The starting design is a nanobody docked against a PIN domain-containing protein from an unclassified member of the Acidobacteriota. Its three binding loops, the CDRs, all touch the target, with help from the framework. Structures and changes in binding alike come from a computational model judging predicted interfaces, and none is measured.

The target: MADASGGARGGNLCHEIYGLAAISLWEVAKKVRLEKLLLPKDLPGWFADALAPTIEVLPMTAQVVTDAMRLPEFPNRDPADELIVASARVHKLILVTTDAKLKDYHHARVHYFKPALRAKRT

The starting binder: EVQLLESGGGLVQPGGSLRLSCAASGRIPFIPSEAWFRQAPGKERELVSEIILFILPNYADSVKGRFTISRDNSKNTLYLQMNSLKPEDTAVYYCNAIALDYYGEDEYWGQGTLVTVSS

Folding the sequences together gives this model.
Amino acid sequence: MADASGGARGGNLCHEIYGLAAISLWEVAKKVRLEKLLLPKDLPGWFADALAPTIEVLPMTAQVVTDAMRLPEFPNRDPADELIVASARVHKLILVTTDAKLKDYHHARVHYFKPALRAKRT
Amino acid sequence: EVQLLESGGGLVQPGGSLRLSCAASGRIPFIPSEAWFRQAPGKERELVSEIILFILPNYADSVKGRFTISRDNSKNTLYLQMNSLKPEDTAVYYCNAIALDYYGEDEYWGQGTLVTVSS
Repeated sequence: MADASGGARGGNLCHEIYGLAAISLWEVAKKVRLEKLLLPKDLPGWFADALAPTIEVLPMTAQVVTDAMRLPEFPNRDPADELIVASARVHKLILVTTDAKLKDYHHARVHYFKPALRAKRT
Repeated sequence: EVQLLESGGGLVQPGGSLRLSCAASGRIPFIPSEAWFRQAPGKERELVSEIILFILPNYADSVKGRFTISRDNSKNTLYLQMNSLKPEDTAVYYCNAIALDYYGEDEYWGQGTLVTVSS
């Protein structure tokens, strides 16, 4: 199972914009529907609590989808990963991810960090 | 710099509930990972629960269904709701955050709050 990911703007001035690819919301909702994830409240409430005013949900535009289909040398076939990476590329953000398969992807700016509860397949 | 301050620990009977809070203060950077760890006497610190990338909670198997993690972004506060507490949940609970900036990762820890579950 791929982990959730997002993006952050790097720069000398400040980190002012944090994006979350829209497909990541779908991934969370799907896990709840499949009873693979339990939340302390219903989905609308969880999303309202989790999405602060400083986190912008990045829509799945035609530009994002087009870039997702053209990712050079992409290491896996997960559509969510393709859309997440393309969202970061189109918006010129650093992709922050816990997916080890993406850490060496050099056609995007990627910051990988290891999840603490990682004991699953890659 | 970020300072993390836990609260909400205490003595509770088996089957009881507690809610832990972790307030973040100071200059708040981008924090893609927030977590609760615990350490029982004589044991290694272990991960209890985490929120990854703002929206994805994870739980250790030993607490699934009993503990729920959440965040109030307006208060910069992370919560751990602990229900159906058992004596084996007795530990010092620590808040943890992994922050990112241009130069890399920084890890922050609170000082801990004691939870004692005994009859």

Numbering runs sequentially along each chain, without an antibody scheme. In CDR2, the binder's Ile55 nestles among the target's Leu20, Ser24, Val28 and Ala50, while Pro57 lies against the target's Leu37, Leu39 and Trp46. The binder's Phe30, Pro32, Leu53 and Leu100 gather around a strand surface that includes the target's Val96, His111 and Phe113.

The first mutant, F30L with I52E and D101E, is a predicted loss for binding. The model cannot place it with confidence, so its contacts are unknown. The binder's Phe30 in CDR1 had covered the target's Ala8, Tyr18 and Val96, Ile52 in CDR2 had grazed Phe113 and its neighbors, and Asp101 in CDR3 had no stable partner. A charge beside a greasy surface could be costly, but the changes cannot be separated here.

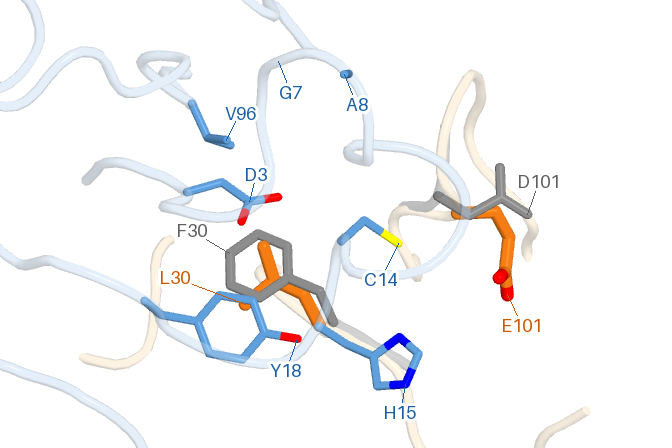
F30L and D101E near the target's Ala8, Tyr18 and Val96, with old side chains in gray, new ones in orange and target residues in blue. These views use one predicted model apiece and draw its polar contacts as dashes; the text follows the consensus of the predictions, so the two can differ.

With F30H, F54Y and L100G together, computed binding drops sharply, again without a reliable pose. Histidine is more polar than the ring it replaces, tyrosine adds a hydroxyl where the binder's Phe54 met the target's Ile55, and glycine removes the side chain that covered the target's Val96 and His111. Lost hydrophobic contact is a plausible cause.

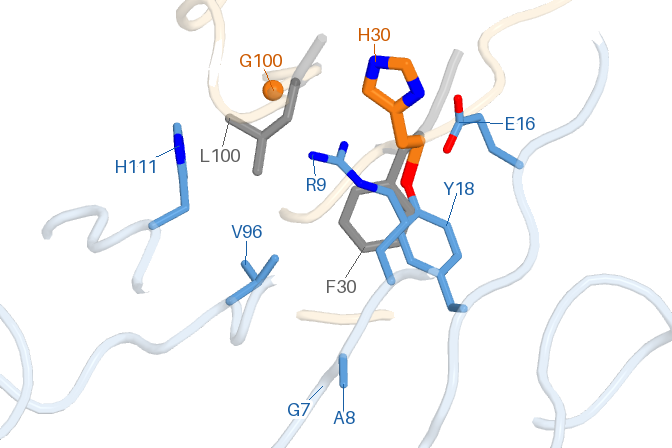
F30H and L100G, with the target's Tyr18, Val96 and His111.

For P32F, I55Y and L56W, the model's verdict is strongly detrimental. No dependable pose emerges. All three put aromatic rings where smaller side chains touched the target: Pro32 at Val96 and Phe113, Ile55 against the helices, and Leu56 at Leu37. The combined bulk may be too much.

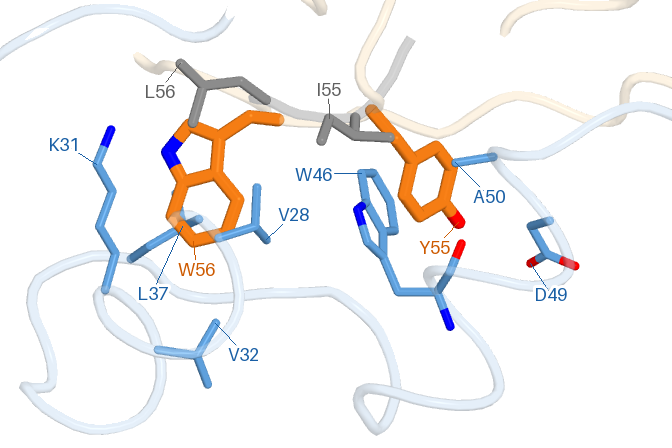
I55Y and L56W laid onto the earlier design's pose, near the target's Val28, Leu37 and Trp46.

Relative to the current lead, still the starting design, L56P with Y59F is predicted to be much worse at binding. Its placement is uncertain. The binder's Tyr59 only brushed the target's Leu38, whereas Leu56 rested on Leu37. A proline directly before the binder's Pro57 would restrict the backbone and might distort CDR2.

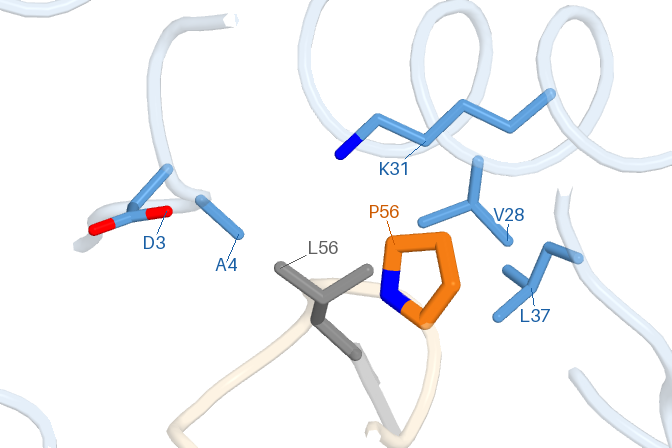
L56P laid onto the earlier design's pose, beside the target's Val28, Lys31 and Leu37.

With N58D and E105F, the binder is expected to hold the target less tightly. The model settles on no trustworthy pose. Aspartate brings a charge to where the binder's Asn58 touched the target's Leu117, and phenylalanine cannot make the hydrogen bond that Glu105 in CDR3 made to the target's His111. Either could matter.

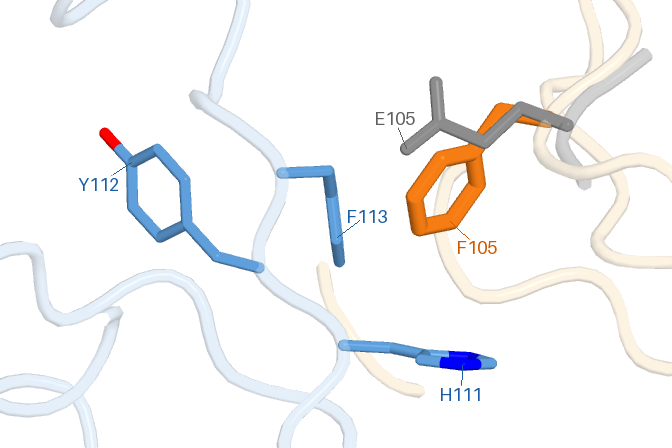
E105F beside the target's His111, Tyr112 and Phe113.

Modelled engagement falls steeply for S33N, I51F and L53S. This mutant also lacks a credible pose. The binder's Ser33 had touched the target's Phe113, Ile51 had skimmed Trp46, and Leu53 had spanned Ala4, Ser5, Val96 and Phe113. A small, polar serine is an unlikely substitute for that leucine, though the other changes may share the blame.

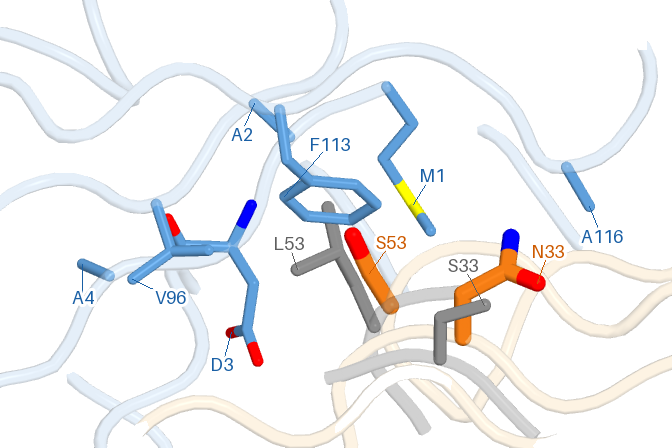
L53S and S33N near the target's Ala4, Val96 and Phe113.

N58E on its own is a loss for predicted binding. The new glutamate keeps the contact with the target's Leu117 and adds a salt bridge to Arg118. Elsewhere, the binder's Ile98 and Glu105 reach the target's Phe113, but Leu53 leaves it, and the binder's Ile55 slips off Leu20 and Ser24. An exposed salt bridge may be poor compensation for looser CDR2 packing.

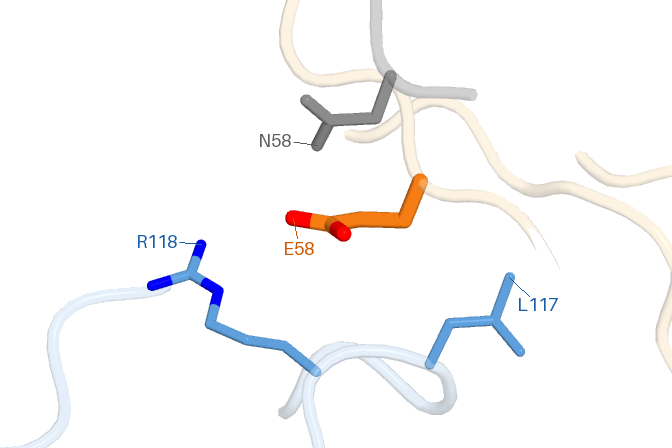
N58E with the target's Leu117 and Arg118.

Under F30L alone, computed binding stays about where it was. Leucine keeps the target's Tyr18 but gives up Ala8 and Val96, while the binder's Ile98 and Glu105 pick up Phe113. The first mutant's loss therefore probably involved I52E, D101E or the combination. The current lead keeps Phe30.

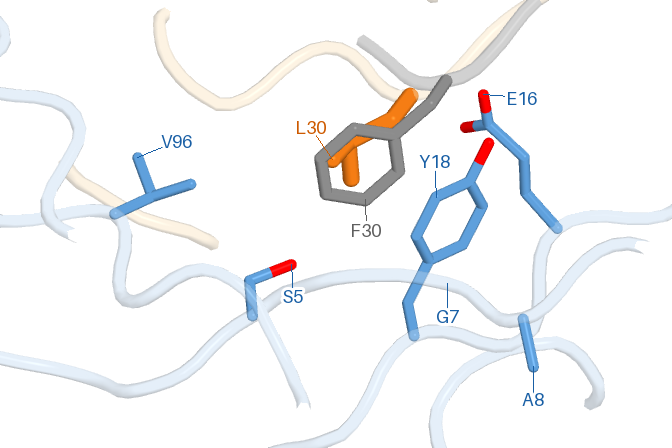
F30L near the target's Ala8, Tyr18 and Val96.

The model judges P57S with L100K to be very harmful to binding. It finds no convincing arrangement for the pair of proteins. Serine gives up the ring that fitted against the target's Leu37, Leu39 and Trp46, and lysine brings a charge toward Val96 and His111. Both make a hydrophobic contact more polar, which may explain the result.

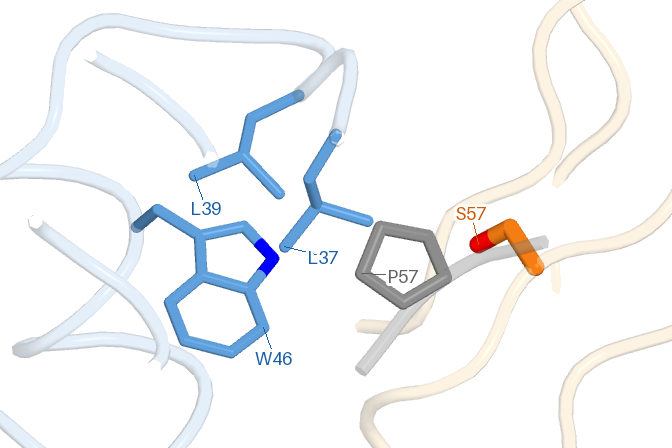
P57S beside the target's Leu37, Leu39 and Trp46.

L56Y with I98R is predicted to bind better than the current lead, and takes its place. The binder's Tyr56 trades the target's Leu37 for packing on Val28 and hydrogen bonds to Ser24 and Glu27. In CDR3, where Ile98 had no lasting contact, Arg98 hydrogen bonds to the backbone of the target's Lys114. Both side chains seem well suited to reaching polar partners, though neither is tested alone.

The pose shifts as well. The binder's Ile51, Ile52 and Ile55 gain the target's Trp46, Phe113 and Leu25 respectively, while Phe30 leaves Val96, Ser33 leaves Phe113 and Thr68 leaves Pro40.

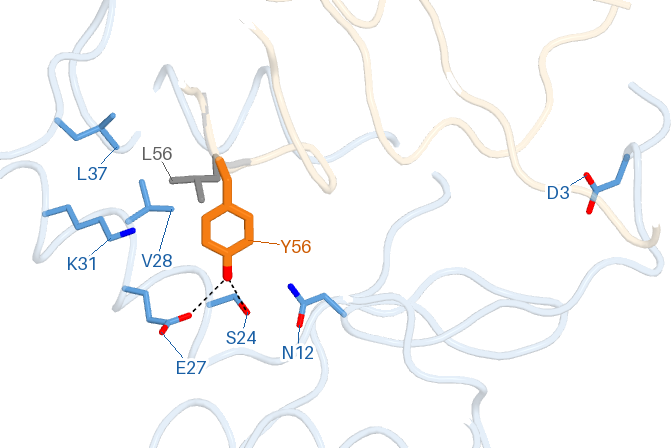
L56Y among the target's Ser24, Glu27, Val28 and Leu37.

With F54Y and N58E added, the binder is expected to grip more tightly, and both changes are carried forward. Local contacts explain little: Tyr54 lies on the target's Ile55 as phenylalanine did, and Glu58 only grazes Met1, Ala2 and Leu117. Farther away, the binder's Phe30 regains the target's Val96 and forms a backbone hydrogen bond with Tyr18, and Glu50 meets Ala116, although the recent contacts of Ile51 and Ile55 disappear. N58E scored worse alone, so its effect may depend on the background, or F54Y may outweigh it.

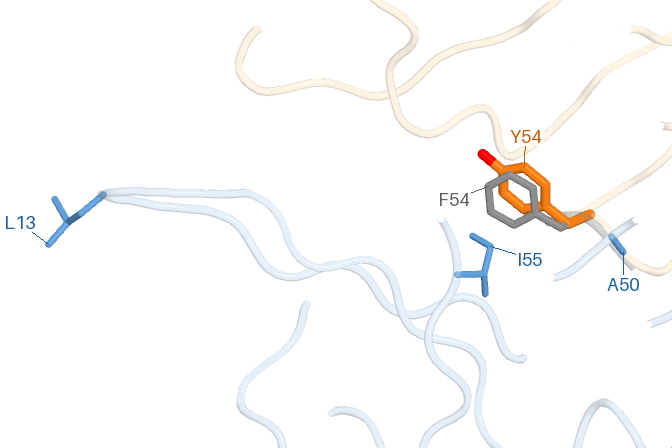
F54Y with the target's Leu13, Ala50 and Ile55.

Modelled engagement strengthens with P32L, which joins the current lead. Leucine sits on the target's Phe113, as proline did. The binder's Ile55 gains the target's Leu51, and the framework's Asn73 moves a hydrogen bond from the backbone of Ala50 to that of Leu51. A longer, more flexible residue in CDR1 may let the whole binder seat better.

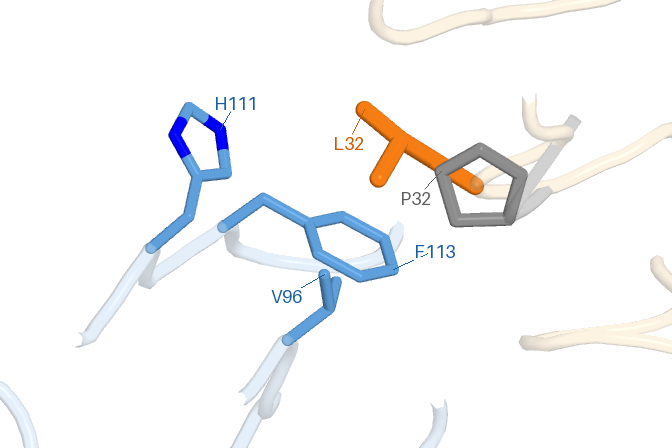
P32L near the target's Val96, His111 and Phe113.

L100G with G104Q is a large predicted loss for binding. The binder's Leu100 had packed against the target's Arg9 and His111. Glycine scarcely reaches His111, and position 104 finds no steady partner before or after. CDR1 picks up contacts with the target's Tyr18 and His111, but Phe30 loses Val96 and the binder's Ile55 loses Leu51. Removing the leucine is the likelier cause, in keeping with the earlier mutants that replaced it, though none did so alone.

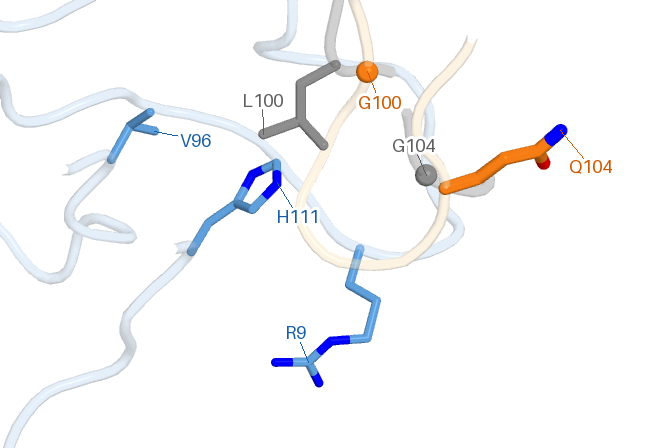
L100G and G104Q, with the target's Arg9, Val96 and His111.

With Y56P, computed binding plunges. The binder's Tyr56 had been resting on the target's Val28, and the mutant has no well-defined pose. This isolates a substitution seen earlier only alongside Y59F: proline probably offers too little reach here, bends the loop unfavorably, or both.

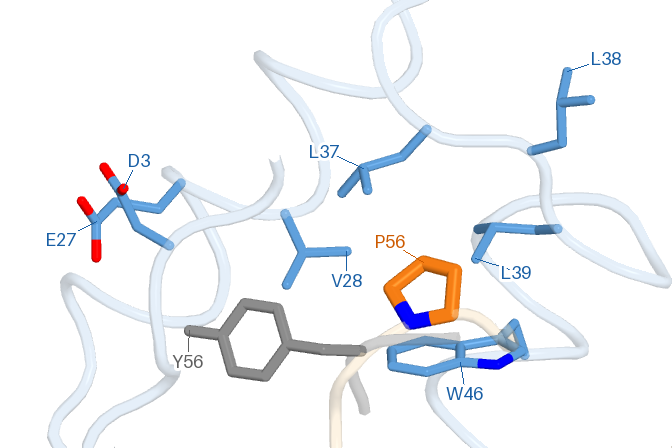
Y56P near the target's Glu27, Val28, Leu37 and Trp46.

The predicted verdict on L32V is unfavorable. Valine keeps the target's Phe113 and even adds Val96. However, the binder's Ile55 and Asn73 lose the links to the target's Leu51 that arrived with P32L, and Asn73 no longer packs on Ala50. Since leucine outperforms both proline and valine, its length may help position the rest of the interface, and it stays.

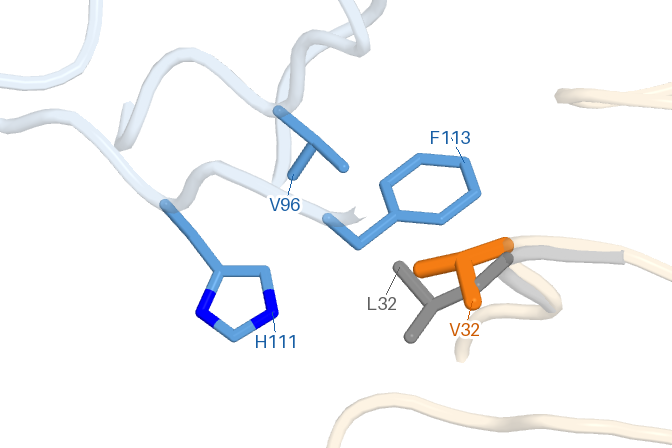
L32V beside the target's Val96, His111 and Phe113.

Compared with the current lead, E34M, A99L and D101S together are predicted to improve binding, and all are kept. The binder's positions 34 and 99 make no steady target contact before or after. Ser101 only brushes the target's Arg9, giving up a backbone hydrogen bond, while the binder's Asn73 gains packing on Leu51. These contacts do not readily explain the gain, which might come from better support within the loops.

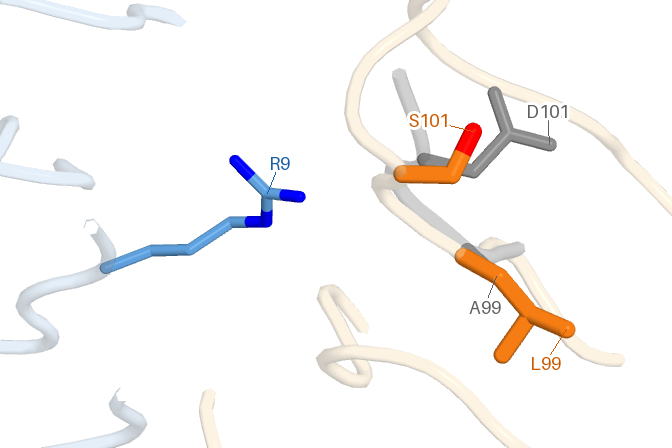
D101S and A99L, with the target's Arg9.

That mutant is the best design overall, with a confidently modelled interface and far better predicted binding than the start. It carries P32L, E34M, F54Y, L56Y, N58E, I98R, A99L and D101S.

The final binder: EVQLLESGGGLVQPGGSLRLSCAASGRIPFILSMAWFRQAPGKERELVSEIILYIYPEYADSVKGRFTISRDNSKNTLYLQMNSLKPEDTAVYYCNARLLSYYGEDEYWGQGTLVTVSS

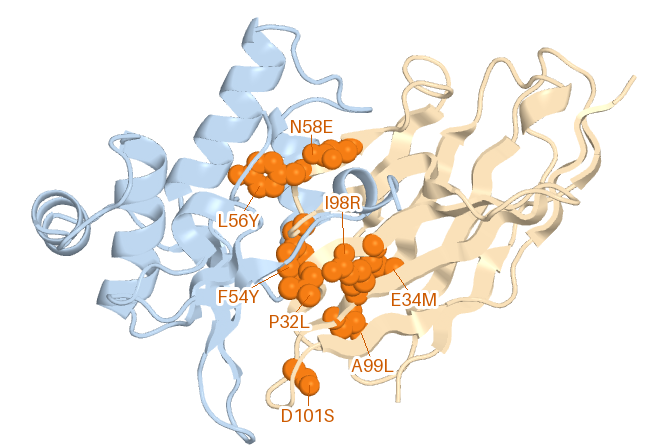
The final complex, with the target in pale blue, the binder in pale orange and side chains that differ from the start as orange spheres.

For this target, the predictions favor two hydrophobic anchors with hydrogen bonds around them. On the helical side, the binder's Ile55 fits among the target's Leu20, Leu25, Val28, Phe47 and Leu51, and Pro57 meets Leu37, Leu39 and Trp46. Between them, Tyr56 offers a ring to Val28 and a hydrogen bond to Glu27. On the strand side, the favored binder residues are phenylalanine or leucine at 30 against Tyr18, leucine at 32 and 53 against Phe113, and leucine at 100 against Arg9 and His111. At the margins, the binder's Arg98, Glu105 and Asn73 hydrogen bond to the target's Lys114 backbone, His111 and the stretch from Asp49 to Thr54, respectively.

The predictions argue most directly against proline at binder position 56 and valine in place of Leu32. More tentatively, because the changes came in groups, they disfavor small or polar replacements at 53, 57 and 100, a charge at 52, and crowding 32, 55 and 56 with aromatic rings all at once. They also discourage accepting a new local contact when it loosens the packing around the binder's Ile55 with nothing comparable in return.